# Substitutions in an antibody Fv against an AlpA family protein

The target is an AlpA family phage regulatory protein from Bradyrhizobium.

Target sequence: MIEASEHVEDELAKSASTKSGPRRMLNEAQVLAIVPVSPVTLWRMEKTGRFPRGSVITPNRKVWFEDEVIAWQNEINGRARGRPNHPSGSKS

Starting Fv, numbered sequentially along each chain: VH: QVQLVQSGAEVKKPGASVKVSCKASGYTFTDSYLNWVRQAPGQGLEWIGVIRDLTGYTWLDQKFKDRVTITVDKSTSTAYMELSSLRSEDTAVYYCARGSEEDGDFAYWGQGTLVTVSS VL: EIVLTQSPATLSLSPGERATLSCRASESLDYLGVNELNWFQQKPGQPPKLLIHAASTLASGVPSRFSGSGSGTDFTLTISSLEPEDFAVYFCQQDLKTPFTFGGGTKVEIK

This is the structural model for those sequences.
Amino acid sequence: MIEASEHVEDELAKSASTKSGPRRMLNEAQVLAIVPVSPVTLWRMEKTGRFPRGSVITPNRKVWFEDEVIAWQNEINGRARGRPNHPSGSKS
Amino acid sequence: QVQLVQSGAEVKKPGASVKVSCKASGYTFTDSYLNWVRQAPGQGLEWIGVIRDLTGYTWLDQKFKDRVTITVDKSTSTAYMELSSLRSEDTAVYYCARGSEEDGDFAYWGQGTLVTVSS
Amino acid sequence: EIVLTQSPATLSLSPGERATLSCRASESLDYLGVNELNWFQQKPGQPPKLLIHAASTLASGVPSRFSGSGSGTDFTLTISSLEPEDFAVYFCQQDLKTPFTFGGGTKVEIK
Repeated sequence: MIEASEHVEDELAKSASTKSGPRRMLNEAQVLAIVPVSPVTLWRMEKTGRFPRGSVITPNRKVWFEDEVIAWQNEINGRARGRPNHPSGSKS
Repeated sequence: QVQLVQSGAEVKKPGASVKVSCKASGYTFTDSYLNWVRQAPGQGLEWIGVIRDLTGYTWLDQKFKDRVTITVDKSTSTAYMELSSLRSEDTAVYYCARGSEEDGDFAYWGQGTLVTVSS
Repeated sequence: EIVLTQSPATLSLSPGERATLSCRASESLDYLGVNELNWFQQKPGQPPKLLIHAASTLASGVPSRFSGSGSGTDFTLTISSLEPEDFAVYFCQQDLKTPFTFGGGTKVEIK
């Protein structure tokens, strides 16, 4: 019946990946406004795997995906809270 | 192996400009940084600024912001620092310095360029 | 800007003695467990030579008699047993935040 197909379409729309829109990218200056280190320290962090890898998108431009920078911030915050000797045991 | 070779000594009058070059070999301008530092005779070290060779972006000490221009020429692997409106207190040895992934921001130094400002 | 204060200004010692040089920062240099402080040696007429980076990591080719320690705002360079070539000026320097800044230096001279 038509009613069942409408509920199926609604469930499919909810389950469908609507996250396929363009991802915001940050340039180095925008990242440094968020990550309070020198530009060279940021470069070292990237090269040693302590920060998300950027992409050279033109010969003179490097960018990072904002969602990856946010994920990195959350990982750093979760790491600070996840110390094993806390009795509350809250972890993310 | 990385080498930084700077241009020769300069003698300038007050009010003039000087442009110091720093040529890199054994290293390509791809995704790295180059610092400029100076040292007045008998004095300590003073950071001037840094340039990202990939983008040409610069970060300068505020005291030099209006008088210093730092640039790179990727085709020749050469960086330049130009200081304008020279004064006697700008008399110093000017260094370029580059980091490595293993040894931090100042692993390699140029030989220095003496700039003398005299009336 | 971050101010680095070195002490003493001059350290008069003999070969074979232990040298201890201090550097204090006006704000913490610790970021995520890494302290962004470097130590340099400079001899007359020469560019600075990197000894220590990240407060305690010995740079390539530097003798093991050099060591760095400290965290936050207080840092130390130690030379366990002075050799004749170690009589020089030593600078600390931070590269956590621009503008990068240097300490005023400690001259290690022969007694």

All structures and binding outcomes here are computer predictions, not measurements.

Mutant 1. Proline in place of VH Tyr57 and valine in place of VH Asp105 are expected to reduce affinity. Asp105 forms a salt bridge with target Arg44 that valine cannot make, while Tyr57 only grazes the target. The mutant has no reliable modelled pose, so the lost charge is just a plausible cause.

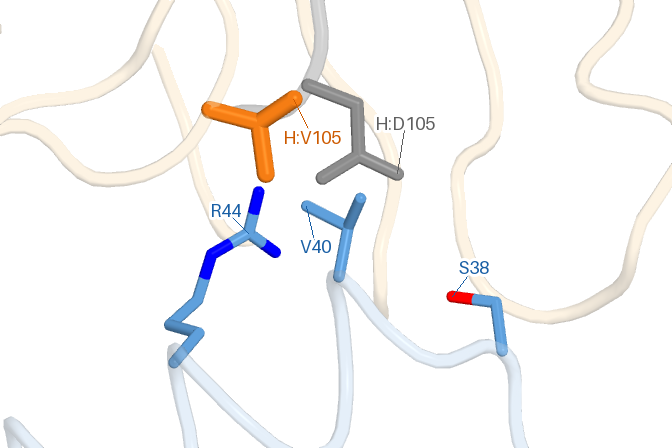
Valine (orange) in place of VH Asp105 (gray), with target Ser38, Val40 and Arg44 (blue). Throughout, dashed lines are the polar contacts of just the one model drawn; the text counts only contacts that most of the models share.

Mutant 2. With lysine in place of VH Asp31 and methionine in place of VH Tyr33, computed binding goes down. In the baseline, Asp31 pairs with target Lys47 and Lys62, while Tyr33 hydrogen-bonds to target Glu28 and rests against Pro39, Val40 and Trp43. The new geometry is uncertain, but charge repulsion and the missing ring could both contribute.

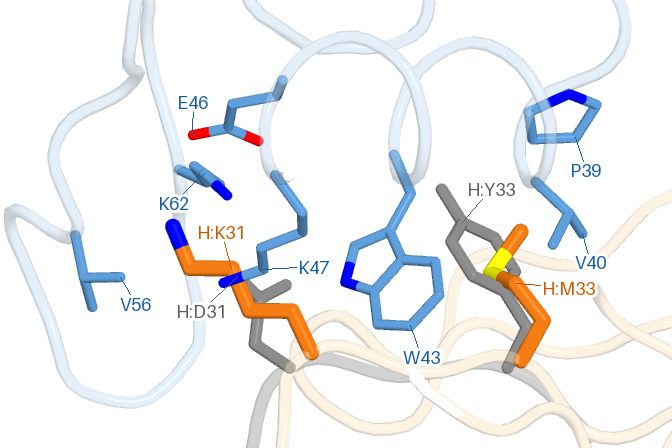
VH Lys31 and Met33 overlaid on the baseline pose, near target Pro39, Trp43, Lys47 and Lys62.

Mutant 3. Tyrosine in place of VH Ser32 and leucine in place of VL Phe100 leave predicted binding about the same. Tyrosine packs more fully against target Trp43, whereas leucine gives up most of phenylalanine's contact with target Ser38 and Val40. VH Asp31 also loses its salt bridge to target Lys62, so gains and losses may cancel.

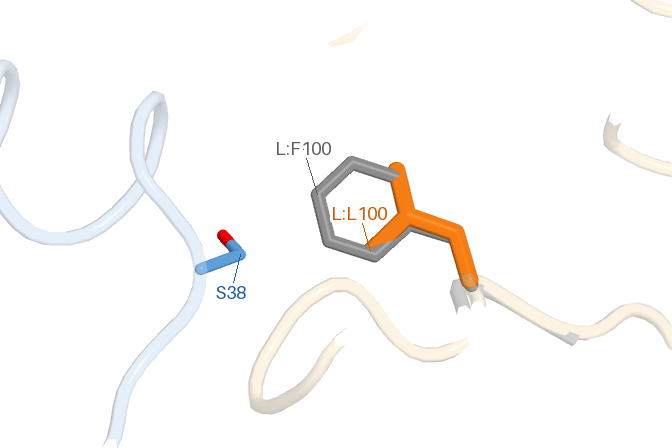
Leucine in place of VL Phe100 beside target Ser38, with the baseline overlaid on the new pose.

Mutant 4. For tyrosine in place of VH Ser32 with alanine in place of VH Tyr57, the predicted effect is neutral. The new ring again meets target Trp43, and the bridge to target Lys62 again disappears. Alanine removes only glancing contacts with target Asn27 and Arg61.

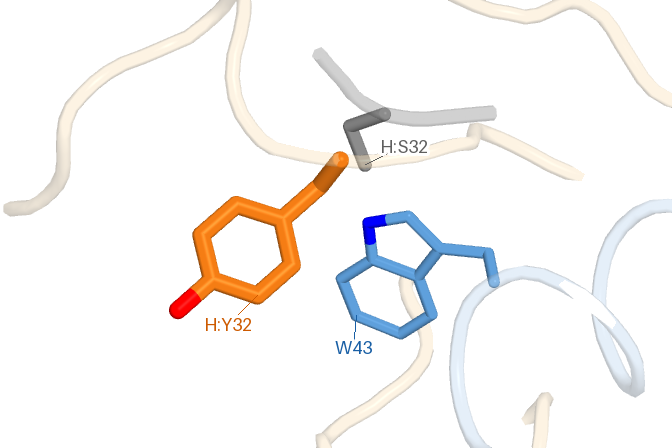
Tyrosine in place of VH Ser32, with target Trp43.

Mutant 5. Valine in place of VH Arg52 and glycine in place of VH Leu54 have a negative predicted effect. They remove the side chains that form a salt bridge with target Glu28 and lie against target Val56 and Lys62. No dependable pose emerges to show which loss matters. The starting design remains the baseline.

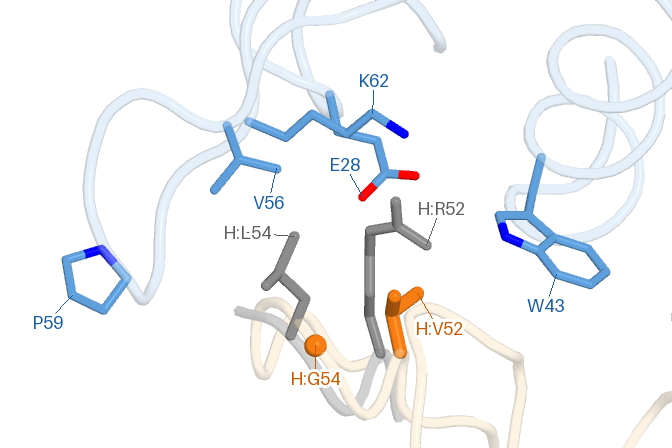
VH Val52 and Gly54 overlaid on the baseline pose, near target Glu28, Val56 and Lys62.

Mutant 6. Phenylalanine in place of VL Tyr31 and methionine in place of VL Asp95 are expected to enhance affinity. Phenylalanine covers the same nonpolar target patch of Val35, Pro36, Val37 and Met45, without a hydroxyl. Methionine keeps the backbone hydrogen bonds to target Ser38 and Thr41, trading a salt bridge with Arg44 for packing against Val40. Either may suit this hydrophobic surface better, and both enter the baseline.

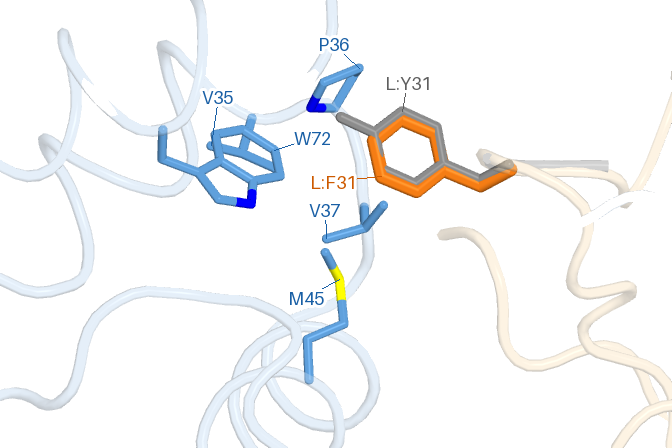
Phenylalanine in place of VL Tyr31, with target Val35, Pro36, Val37 and Met45.

Mutant 7. With glutamate in place of VH Leu54 and valine in place of VL Phe31, computed binding goes down sharply. The mutant cannot be placed reliably. Valine is probably too short to cover the ring's hydrophobic patch, and glutamate puts a charge where leucine lay against target Lys62.

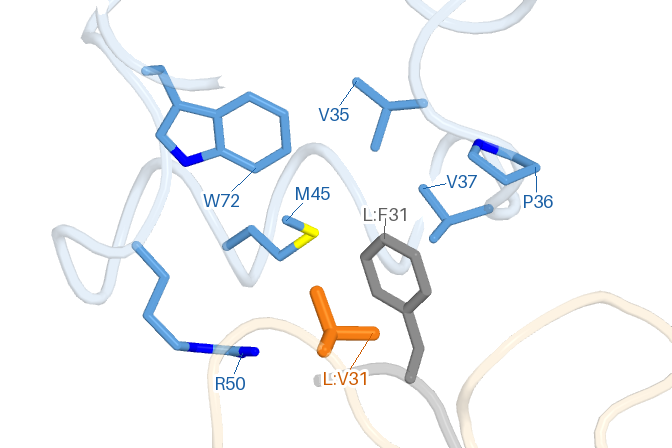
Valine in place of VL Phe31, with target Val35, Pro36, Val37 and Met45.

Mutant 8. Glycine in place of VH Ser32 and isoleucine in place of VH Leu54 are expected to reduce affinity. In the baseline, serine skims target Trp43 and leucine contacts target Lys62. Glycine may loosen its loop, or isoleucine's branching may fit poorly, but the pose is too uncertain to tell.

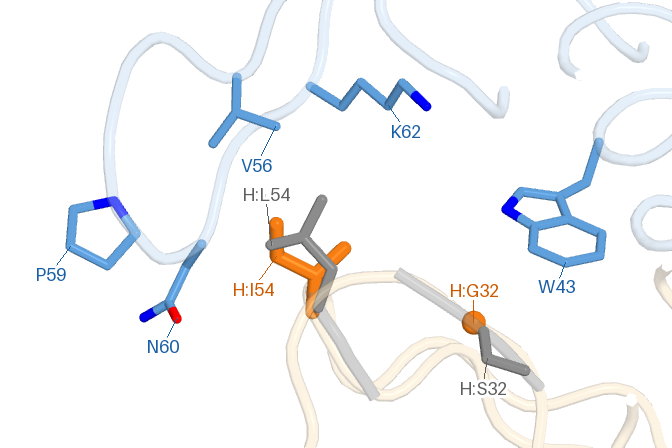
VH Gly32 and Ile54, with target Trp43, Val56, Pro59 and Lys62.

Mutant 9. With asparagine in place of VH Arg52 and aspartate in place of VH Ser100, computed binding goes up. Asparagine gives up the salt bridge to target Glu28 but removes a positive charge near target Lys62, which may relieve repulsion. Asp100 makes a backbone hydrogen bond to target Arg44, where serine had no stable contact. Their shares of the gain are unresolved, and both join the baseline.

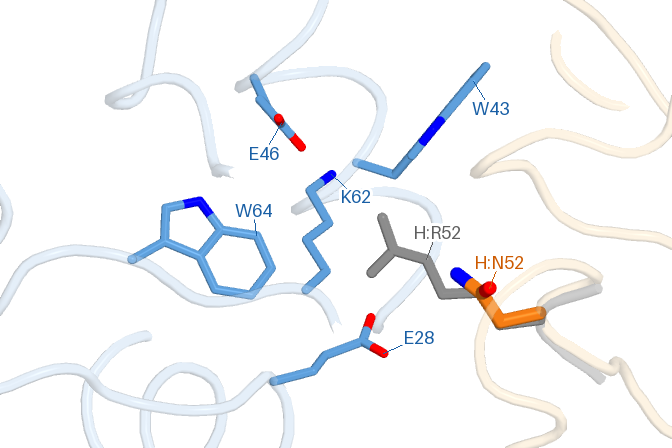
Asparagine in place of VH Arg52, with target Glu28, Trp43 and Lys62.

Mutant 10. Glutamine in place of VH Glu101 has a negative predicted effect. Glutamate makes a salt bridge with target Lys47 and a backbone hydrogen bond to Arg44, whereas glutamine only brushes target Trp43 and Lys47. Because the two side chains are similar in size, this lone substitution points to the value of the negative charge.

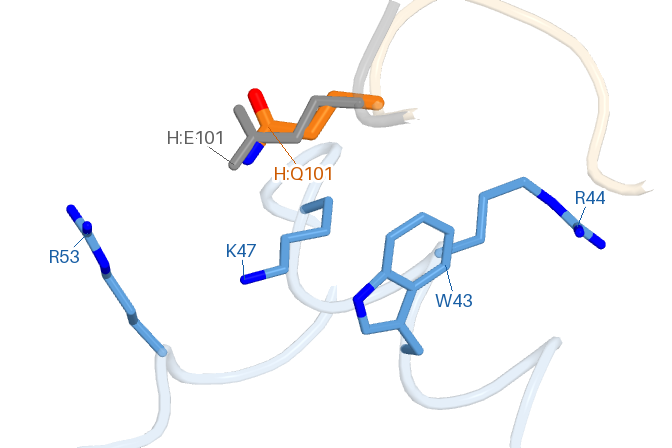
Glutamine in place of VH Glu101, with target Trp43, Arg44 and Lys47.

Mutant 11. Proline in place of VH Asp31 and phenylalanine in place of VL Leu32 are expected to reduce affinity greatly. Proline has neither a charge nor a backbone NH, and it loses the salt bridges to target Lys47 and Lys62 along with the backbone hydrogen bond to Trp43. Phenylalanine keeps leucine's contact with target Ile76 but not Trp72, so both substitutions may cost something.

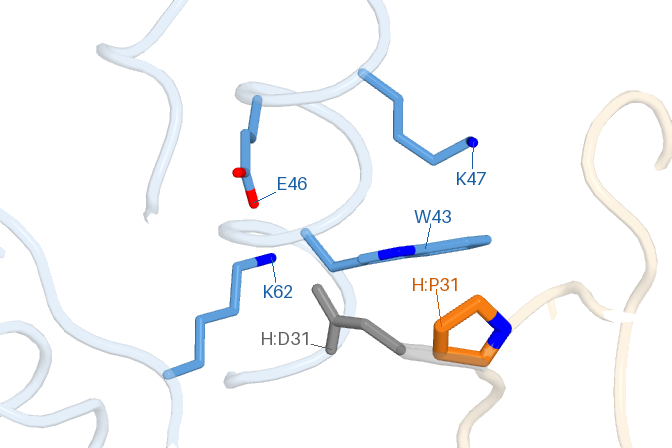
Proline in place of VH Asp31, with target Trp43, Glu46, Lys47 and Lys62.

Mutant 12. With tryptophan in place of VH Tyr33 and leucine in place of VH Thr55, computed binding goes down. Tryptophan still covers target Pro39, Val40 and Trp43 but loses tyrosine's hydrogen bond to Glu28. Leucine adds packing against target Val56, Asn60 and Lys62, so extra contact need not mean a better prediction.

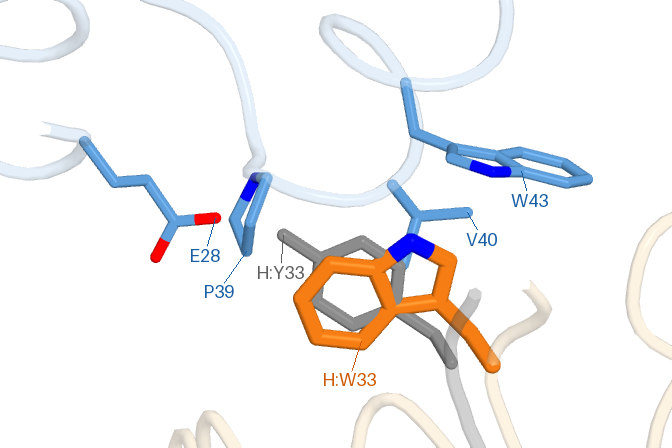
Tryptophan in place of VH Tyr33, with target Glu28, Pro39, Val40 and Trp43.

Mutant 13. Phenylalanine in place of VH Trp59 and leucine in place of VH Asp100 leave computed binding essentially unchanged. The smaller ring still reaches target Leu32 and Pro39, though no longer Glu28. Leucine preserves the backbone hydrogen bond to target Arg44. Neither substitution is kept.

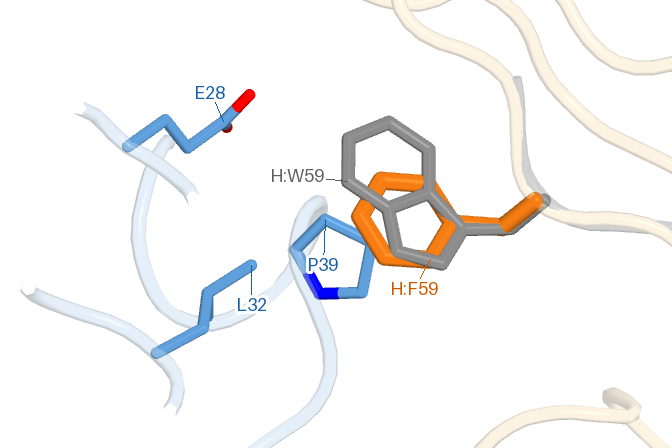
Phenylalanine in place of VH Trp59, with target Glu28, Leu32 and Pro39.

Mutant 14. For glycine in place of VH Asp100, the predicted effect is neutral. The backbone hydrogen bond to target Arg44 survives without any side chain, suggesting that this position works through its main chain. Aspartate stays in the baseline.

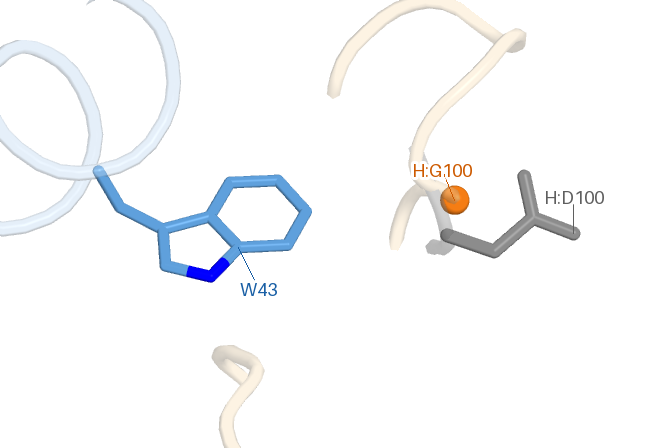
Glycine in place of VH Asp100, with target Trp43.

Mutant 15. Isoleucine in place of VH Leu54 and tyrosine in place of VL Phe100 have a strongly negative predicted effect. In the baseline, leucine contacts target Val56, and phenylalanine sits against target Ser38 and Val40. No trustworthy pose results. The added hydroxyl may crowd the interface, but isoleucine also appears in mutant 8 and may share the blame.

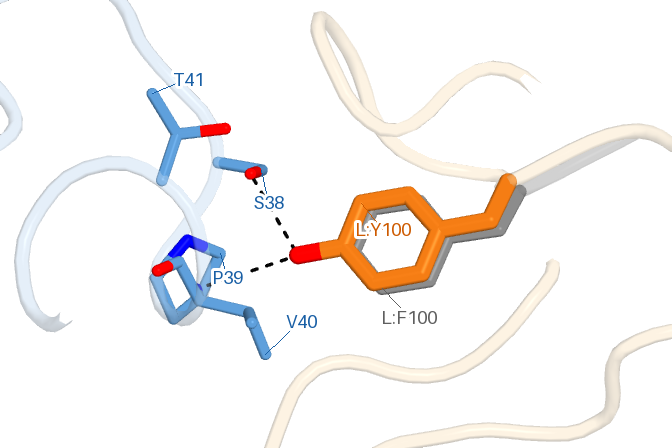
Tyrosine in place of VL Phe100, with target Ser38, Pro39, Val40 and Thr41.

Mutant 16. Leucine in place of VL Phe100, on its own, is expected to enhance affinity. Leucine touches target Ser38 and Val40 more lightly than the ring does, so its own contacts do not explain the gain. It may let the interface settle differently: VH Tyr57 gains a hydrogen bond to target Asn27 and VL Glu36 a salt bridge to target Arg50, although VH Asp103 loses a backbone bond to target Arg44. The neutral result in mutant 3 came with a second substitution and an earlier baseline, so context probably matters. Leucine is carried forward.

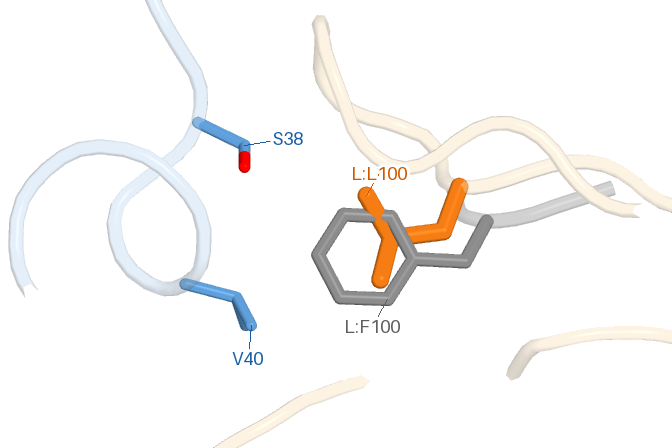
Leucine in place of VL Phe100, with target Ser38 and Val40.

The best design is mutant 16, carrying VH Asn52 and Asp100 with VL Phe31, Met95 and Leu100. Its predicted binding is far better than the starting design's, and its interface is modelled with moderate confidence.

Final Fv: VH: QVQLVQSGAEVKKPGASVKVSCKASGYTFTDSYLNWVRQAPGQGLEWIGVINDLTGYTWLDQKFKDRVTITVDKSTSTAYMELSSLRSEDTAVYYCARGDEEDGDFAYWGQGTLVTVSS VL: EIVLTQSPATLSLSPGERATLSCRASESLDFLGVNELNWFQQKPGQPPKLLIHAASTLASGVPSRFSGSGSGTDFTLTISSLEPEDFAVYFCQQMLKTPLTFGGGTKVEIK

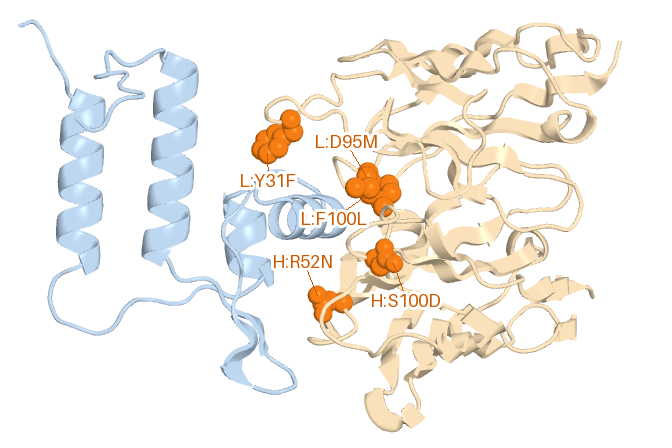
The final complex, with the target pale blue, the binder pale orange and the substituted side chains as orange spheres.

Against this target, the predictions favor acidic side chains facing its basic residues: VH Asp31 and Glu101 near target Lys47, Asp31 also near target Lys62, VH Asp105 at target Arg44, and VL Glu36 at target Arg50. Of these, only Glu101 is tested alone. VH position 100 tolerates varied side chains, apparently because its backbone makes the contact.

The nonpolar surface appears to prefer a ring at VL 31, methionine at VL 95, leucine at VL 32 and an aromatic residue at VH 59. Tyrosine at VH 33 supplies both packing and a hydrogen bond, while the backbones of VL 95 and 96 anchor target Ser38. In the final context, the predictions also favor leucine over phenylalanine at VL 100 and accept neutral asparagine at VH 52.

They argue against neutralizing VH Glu101 and, less directly because the substitutions come in pairs, against lysine or proline at VH 31, replacing VH Tyr33 or Leu54, shrinking VL Phe31, or putting tyrosine at VL 100.